# Nanobody design against an acyl-CoA thioesterase

The target is an acyl-CoA thioesterase from a Deltaproteobacteria bacterium.

Target sequence: MSESARKHRYLYRIPLYEIDLGNALYHGNYFHLFEIARDDFWRSIGFPYSRIMEGRMHLTIVESHCRYRKPLYYDEEVQITTSVNKIGSRSIILHQEIIRPEKEELCTEATINMVCVTFEGKPTLLPDDFKRLLKNWIMGQE

Starting nanobody, numbered sequentially along the chain: QVQLQESGGGLVQPGGSLRLSCAASGTDGDLQYAGWYRQAPGKERELVASITSGGRTKYAESVEGRFTISRDNVKNTLYLQMNSLKPEDTAMYYCRDLIYMSWGQGTQVTVSS

Computed backbone of the complex, before any changes:
């Protein structure tokens, strides 16, 4: 399959409450958008986040890096894309982007580092079937 | 799996009008966020107009005031009304779904005297 075909795409219309006094999407609120897209990604691959919680686990973010290349504004409809950089035994590194689709304009890109933990906060193994589903989405595997 | 079919192209004199249509077929998807693009011989494909799911439109500066993008959500059809056509508007016109990033096959518009 094509290398660039391994992105999950989520269409999102930016609501007013995400906008700051500078009349643009507030830099901290970008992570709301990334999470909404990730939630849809988990669901789309057949492993919704509720299924992780049934295993008495959750995914915690341990590091995020975001580059803000172009501002985003109220009422814009953008694509939020999700792909997988790396899968460890207990961790996932995602690559997420926000794109204006008309000219495929890259507005924002982020690396999101997540660790699977028990409800007590102890790192634990990712479920095997979850890892298998994620492997189909690893960037640059062609 | 959105399949897009453009129609309504043809030969027209300068100052004339054409209405392009784009129908989505073989799909449960719709043209909720879509656009028209054009490509003249030897040039790169360029955005002409787009319409978002909320109905907000954008136009290339070269066509603003002359072209109108619209959508019929019942028929799942995208339109481009082209008025006051100029020879510079001669191009292959393509419909694009901006959710799935799919292209139509194109319809030729030729403006010549």
């Amino acid at each position: 399959m094509s290398e660039s075909a391994r992105k999950h795409r989520y269409l999102y219309r930016i609501p007013l409450y995400e906008i700051d006094l500078g009349n643009a999407l507030y830099h901290g609120n970008y992570f709301h958008l990334f999470e909404i897209a990730r939630d849809d990604f988990w669901r789309s691959i057949g492993f919704p986040y509720s299924r992780i919680m049934e295993g008495r686990m959750h995914l915690t973010i341990v590091e995020s890096h975001c580059r803000y290349r172009k501002p985003l504004y109220y009422d814009e409809e953008v694509q939020i894309t999700t792909s997988v950089n790396k899968i460890g035994s207990r961790s996932i590194i995602l690559h997420q982007e926000i794109i204006r689709p008309e000219k495929e304009e890259l507005c924002t890109e982020a690396t999101i580092n997540m660790v699977c933990v028990t409800f007590e906060g102890k790192p634990t193994l990712l479920p095997d079937d979850f890892k298998r589903l994620l492997k189909n989405w690893i960037m640059g595997q062609e | 799996q959105v399949q897009l079919q453009e129609s309504g192209g043809g030969l027209v004199q300068p100052g004339g009008s054409l209405r392009l249509s784009c129908a989505a077929s073989g799909t449960d998807g719709d043209l909720q966020y879509a656009g028209w693009y054009r490509q003249a011989p030897g040039k790169e494909r360029e955005l002409v107009a787009s319409i978002t799911s909320g109905g907000r439109t954008k136009y290339a500066e070269s066509v603003e005031g002359r072209f109108t993008i619209s959508r019929d959500n019942v028929k799942n059809t995208l339109y481009l009304q082209m008025n006051s056509l100029k020879p510079e508007d001669t191009a292959m016109y393509y419909c694009r779904d901006l959710i799935y990033m799919s292209w139509g096959q194109g319809t030729q518009v030729t403006v010549s005297s």

All structures and outcomes here are computed predictions, not measurements, and real binding may differ.

## Trial 1: Y33D and L98S

What happens with aspartate in the binder's CDR1 and serine in CDR3?

Result: The pair is predicted to be very harmful, leaving no reliable binding pose. In the parent (the best design so far), Y33 rests against target L11, E77, P101 and E102 and hydrogen-bonds to both glutamates. L98 also touches target P101 and E102. The mutations remove nonpolar surface, and D33 may repel the glutamates.

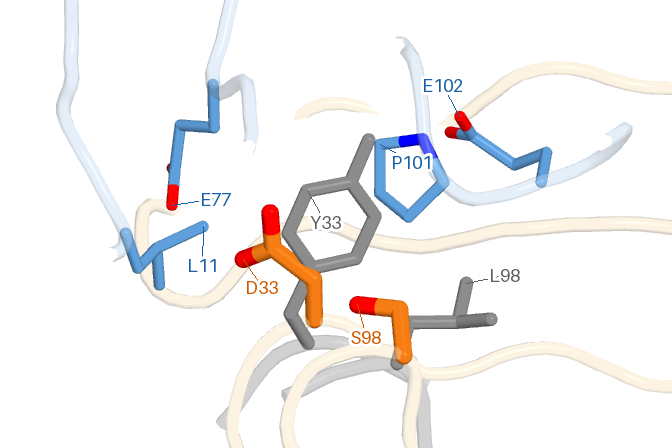
Y33D and L98S overlaid on the parent's pose near target L11, E77, P101 and E102, with old side chains gray, new ones orange and target residues blue. Each close-up shows one of several predicted models, with close polar atoms joined by dashes; a bond that most other predictions lack is treated as absent in the text.

## Trial 2: T52R, S53E, K58S and L98G

How do three CDR2 mutations fare alongside glycine in CDR3?

Result: The variant underperforms badly in silico and cannot be placed with confidence. Binder T52 and S53 hydrogen-bond to target E77 in the parent, while K58 only grazes target E102. Arginine may be too long here, glutamate may repel E77, and glycine removes the leucine's packing.

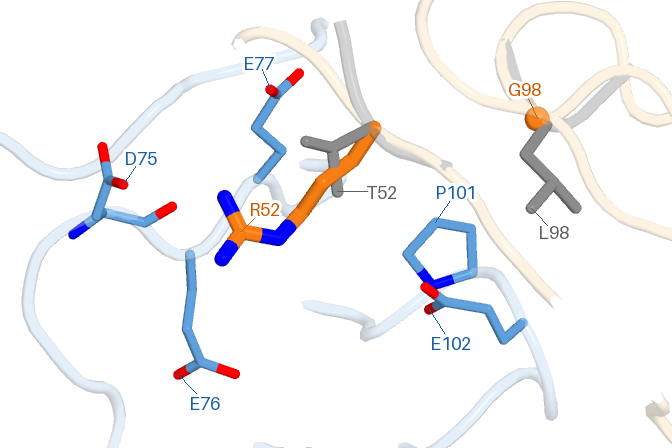
L98G and T52R overlaid on the parent's pose near target E77, P101 and E102.

## Trial 3: Y33A and T52R

What about alanine in CDR1 with arginine in CDR2?

Result: Much weaker binding is predicted, with no dependable pose. Alanine lacks the ring and hydroxyl that binder Y33 presents to the target. Any attraction between the new arginine and target E77 appears insufficient to compensate.

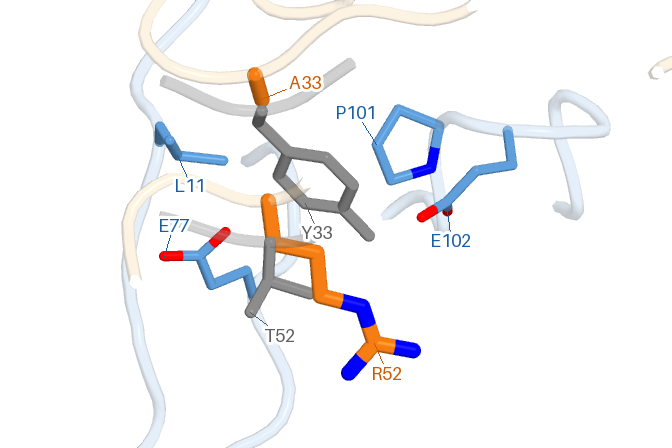
Y33A and T52R near target L11, E77, P101 and E102.

## Trial 4: Y33N, T52R, R96H and L98K

How does the binder respond to polar replacements in all three CDRs?

Result: They are expected to reduce affinity sharply, and the pose becomes uncertain. The parent's R96 forms a salt bridge with target E104, which a shorter, mostly neutral histidine is unlikely to keep. Losing Y33 and L98 probably also weakens packing around target P101.

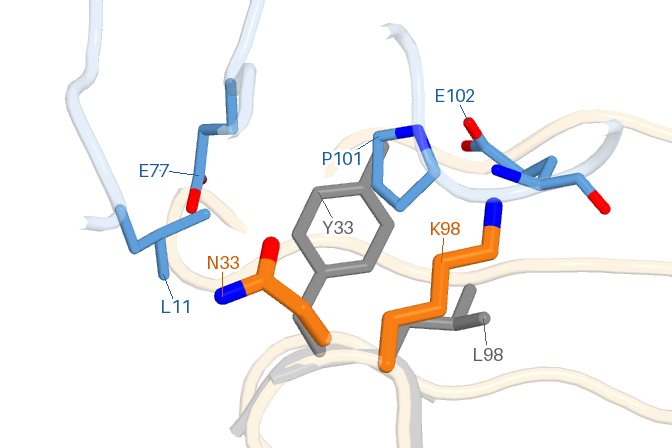
Y33N and L98K overlaid on the parent's pose near target L11, E77, P101 and E102.

## Trial 5: S50H and L98I

What do histidine in CDR2 and isoleucine in CDR3 do?

Result: Together they are predicted to be very harmful, and no convincing complex emerges. Binder S50 hydrogen-bonds to target E102 in the parent, and histidine may crowd that spot. Isoleucine stays hydrophobic but branches nearer the backbone, which could also disturb the fit.

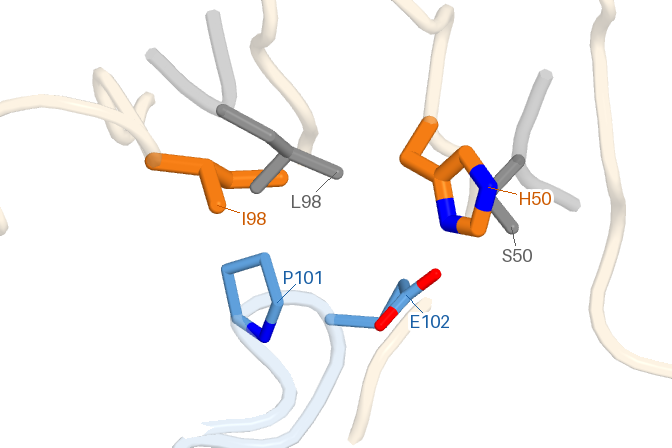
L98I and S50H near target P101 and E102.

## Trial 6: T52N and M101F

How does asparagine in CDR2 combine with phenylalanine in CDR3?

Result: This variant outperforms in silico and becomes the parent. Binder N52 touches target E77 without threonine's hydrogen bond. Binder F101 keeps methionine's contacts with target Q79, P101 and E104, but not R9.

Elsewhere, binder K58 gains a salt bridge with target E102. Hydrogen bonds involving backbone atoms disappear from binder Y33 and G54 to target E77, and from L98 to target Q79. The rigid ring and new salt bridge may outweigh these losses, but neither mutation can be credited alone.

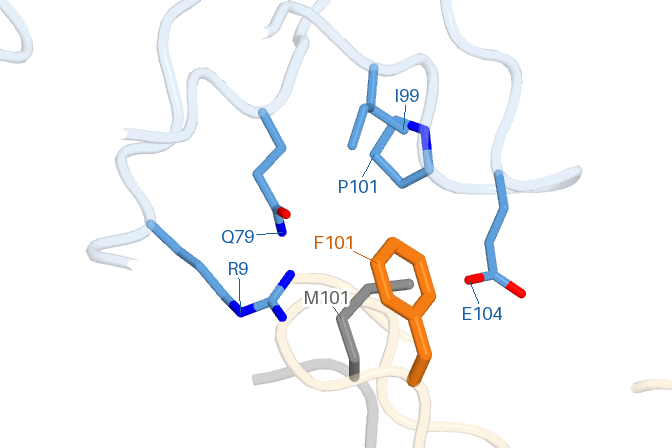
M101F near target R9, Q79, P101 and E104.

## Trial 7: S50Y and L98W

What follows from adding aromatic rings to CDR2 and CDR3?

Result: The nanobody is predicted to bind far more weakly, without a trustworthy pose. Binder S50 and L98 both lie against target E102 in the parent, so larger side chains may overfill that space.

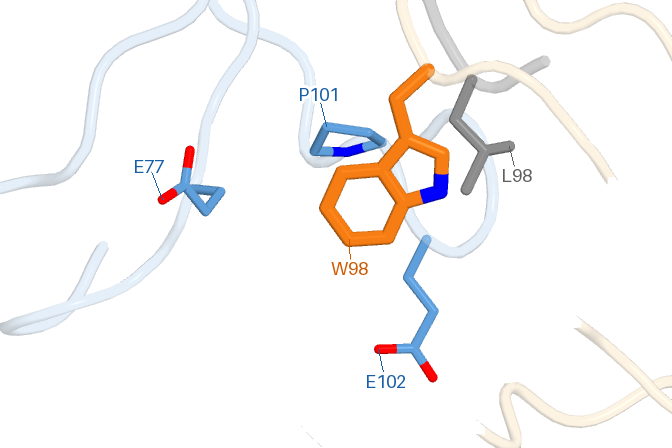
L98W near target E77, P101 and E102.

## Trial 8: R56H, K58Y, R96H and L98Y

What if histidines and tyrosines replace three basic residues and a leucine?

Result: A large drop in affinity is expected, and the binding mode is unresolved. The parent's R56, K58 and R96 form salt bridges with target D75, E102 and E104, respectively. Removing those charges probably costs attraction, though L98Y may contribute too.

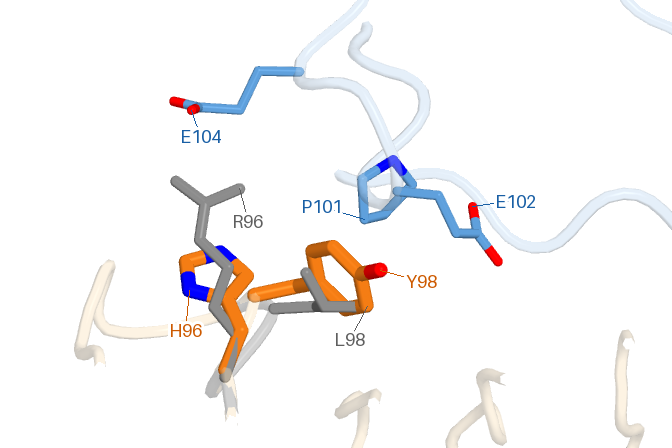
L98Y and R96H overlaid on the parent's pose near target P101, E102 and E104.

## Trial 9: G54K and L98F

How does lysine in CDR2 pair with phenylalanine in CDR3?

Result: The pair strongly underperforms in silico, giving no reliable pose. Binder G54 only brushes target E77, so its contacts explain little. Phenylalanine may fit against target P101 and E102 less well than leucine.

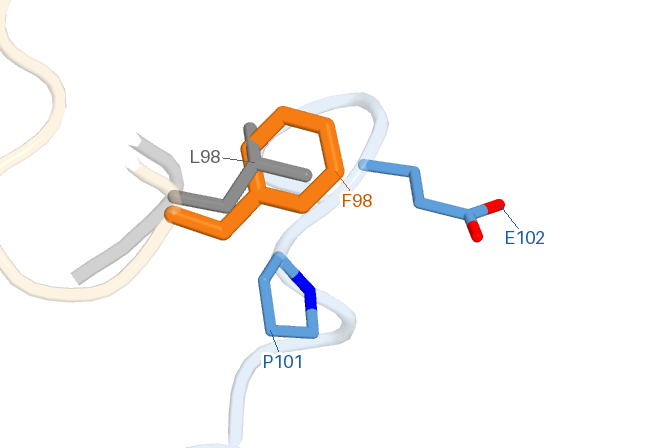
L98F near target P101 and E102.

## Trial 10: Y33D and R56K

What happens when aspartate in CDR1 accompanies lysine in CDR2?

Result: The combination is predicted to be very harmful and cannot be confidently positioned. D33 again puts negative charge beside target E77 and E102. Lysine keeps the charge of binder R56 but may not reproduce its bonds to both the side chain and backbone of target D75.

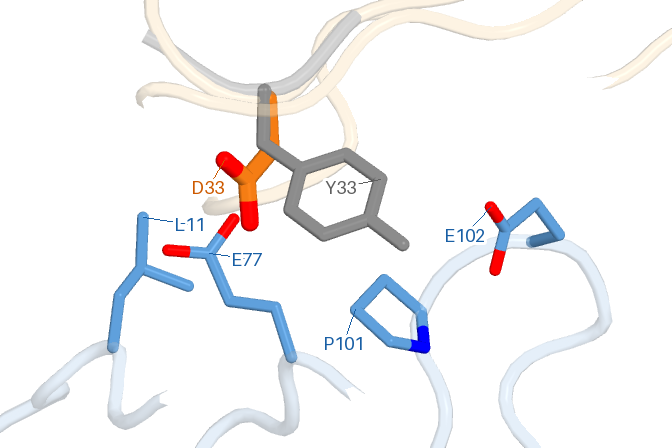
Y33D overlaid on the parent's pose near target L11, E77, P101 and E102.

## Trial 11: N52T and G54S

What do two small hydroxyl side chains do in CDR2?

Result: Weaker binding is predicted, so the parent stays. Binder T52 and S54 both gain hydrogen bonds to target E77, while the backbone of binder S53 loses its own. A shift in the loop may offset the gains, so added hydrogen bonds need not improve a design.

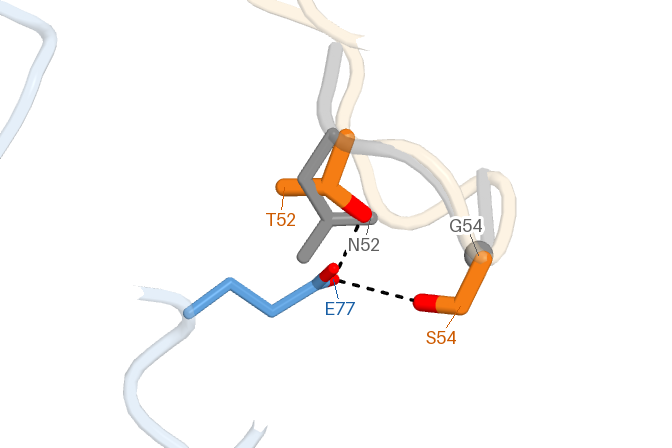
N52T and G54S near target E77.

## Trial 12: D30N and I99V

How do asparagine in CDR1 and valine in CDR3 fare?

Result: They are expected to enhance affinity, and both enter the parent. Binder position 30 has no lasting target contact either way. V99 keeps isoleucine's packing against target L11 and its backbone hydrogen bond to target Q79. The contacts do not explain the gain.

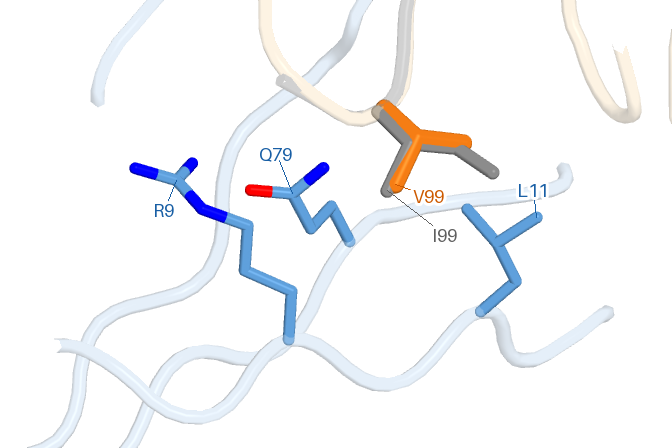
I99V near target R9, L11 and Q79.

## Trial 13: Y33F, S50D, G54L and R56H

What comes of phenylalanine in CDR1 plus three CDR2 mutations?

Result: This set underperforms severely in silico, leaving the pose in doubt. F33 cannot make tyrosine's hydrogen bond to target E102, and D50 may repel that same glutamate. H56 probably gives up the salt bridge with target D75, while the effect of L54 is unclear.

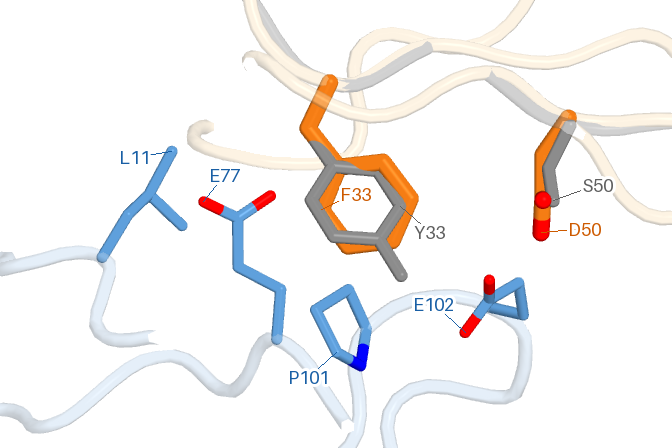
Y33F and S50D overlaid on the parent's pose near target L11, E77, P101 and E102.

## Trial 14: Q32W, R56S, L98H and Y100W

What is the effect of two tryptophans, a serine and a histidine across the CDRs?

Result: Far weaker binding is predicted, with no credible pose. The parent's Q32 and Y100 lie against target L11 and R9, respectively, where tryptophans may be too bulky. The variant also gives up R56's charge beside target D75 and L98's nonpolar side chain.

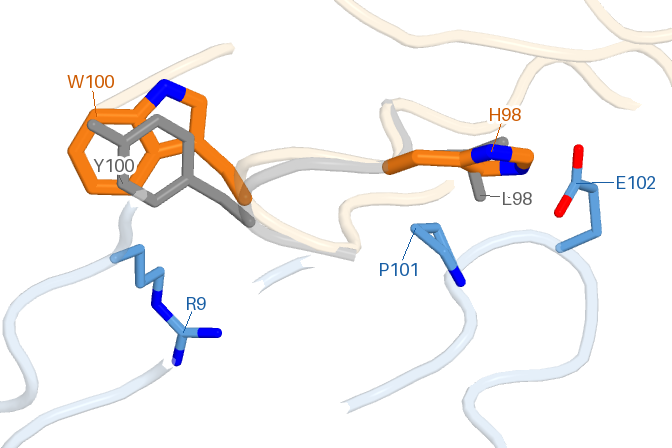
Y100W and L98H overlaid on the parent's pose near target R9, P101 and E102.

## Trial 15: N52T and F101L

How does threonine in CDR2 combine with leucine in CDR3?

Result: Affinity is expected to fall steeply, and no dependable complex forms. Binder T52 allows a pose in the starting design and trial 11, so suspicion falls on F101L. Leucine may cover target Q79, P101 and E104 less well than phenylalanine or the longer methionine.

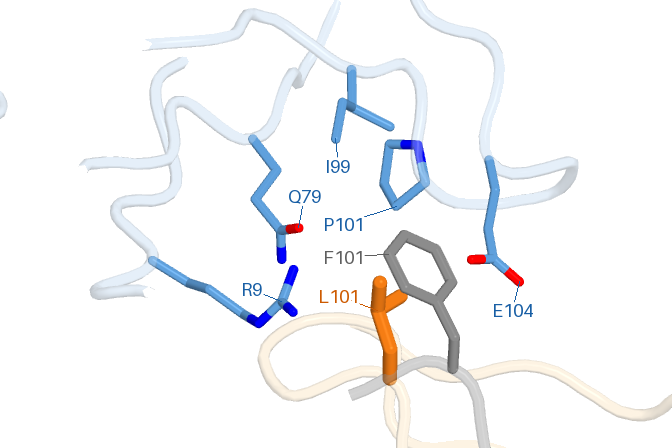
F101L near target R9, Q79, P101 and E104.

## Trial 16: Q32R, Y33W, A34M and G54D

What do three adjacent CDR1 mutations do alongside aspartate in CDR2?

Result: The set is predicted to be helpful, and all four are kept. Binder W33 retains tyrosine's packing and hydrogen bond to target E102, and also reaches target V78. R32 touches target L11 as glutamine does, while M34, like alanine, makes no persistent contact.

Binder D54 forms a salt bridge with target R13, although like charges now sit close: D54 by target E77, and binder R56 by R13. Hydrogen bonds also form from binder N52 to E77 and from the L98 backbone to target Q79. The broader ring and salt bridge are plausible contributors, but neither is tested alone.

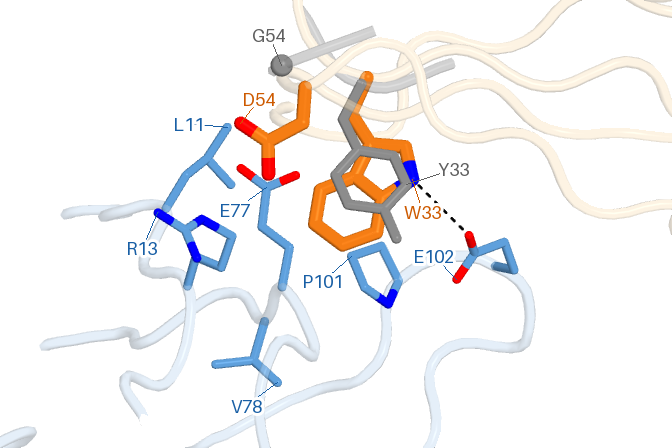
Y33W and G54D near target L11, R13, E77, V78 and E102.

## The final design

The trial 16 variant is the best overall, with a confidently modelled interface and much tighter predicted binding than the starting nanobody. It carries D30N, Q32R, Y33W, A34M, T52N, G54D, I99V and M101F.

Final sequence: QVQLQESGGGLVQPGGSLRLSCAASGTDGNLRWMGWYRQAPGKERELVASINSDGRTKYAESVEGRFTISRDNVKNTLYLQMNSLKPEDTAMYYCRDLVYFSWGQGTQVTVSS

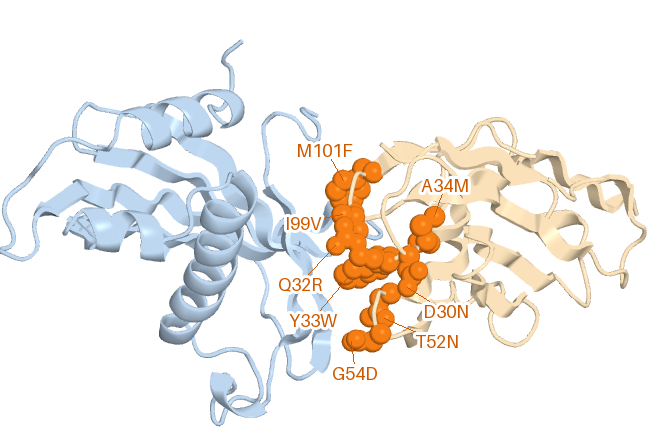
The whole final complex, with the target pale blue, the binder pale orange and side chains that differ from the start as orange spheres.

## What this target wants from a binder

Every trial combines mutations, so preferences at single positions are inferences. The predictions favor packing around target L11, Q79 and P101. On the binder, that means a hydrogen-bonding aromatic at 33 (tryptophan or tyrosine), leucine at 98, valine or isoleucine at 99 and phenylalanine at 101.

They also favor matched charges, with binder R56, K58 and R96 facing target D75, E102 and E104, and binder D54 facing target R13. Compact polar residues at binder positions 50, 52 and 53 suit target E102 and E77, and framework Y37 and L47 add contacts with E102.

The predictions argue against small or acidic residues at binder position 33, bulky or acidic ones at 50, arginine at 52, and replacing R56 or R96. Above all, they favor keeping L98, since every variant that replaces it lacks a reliable pose.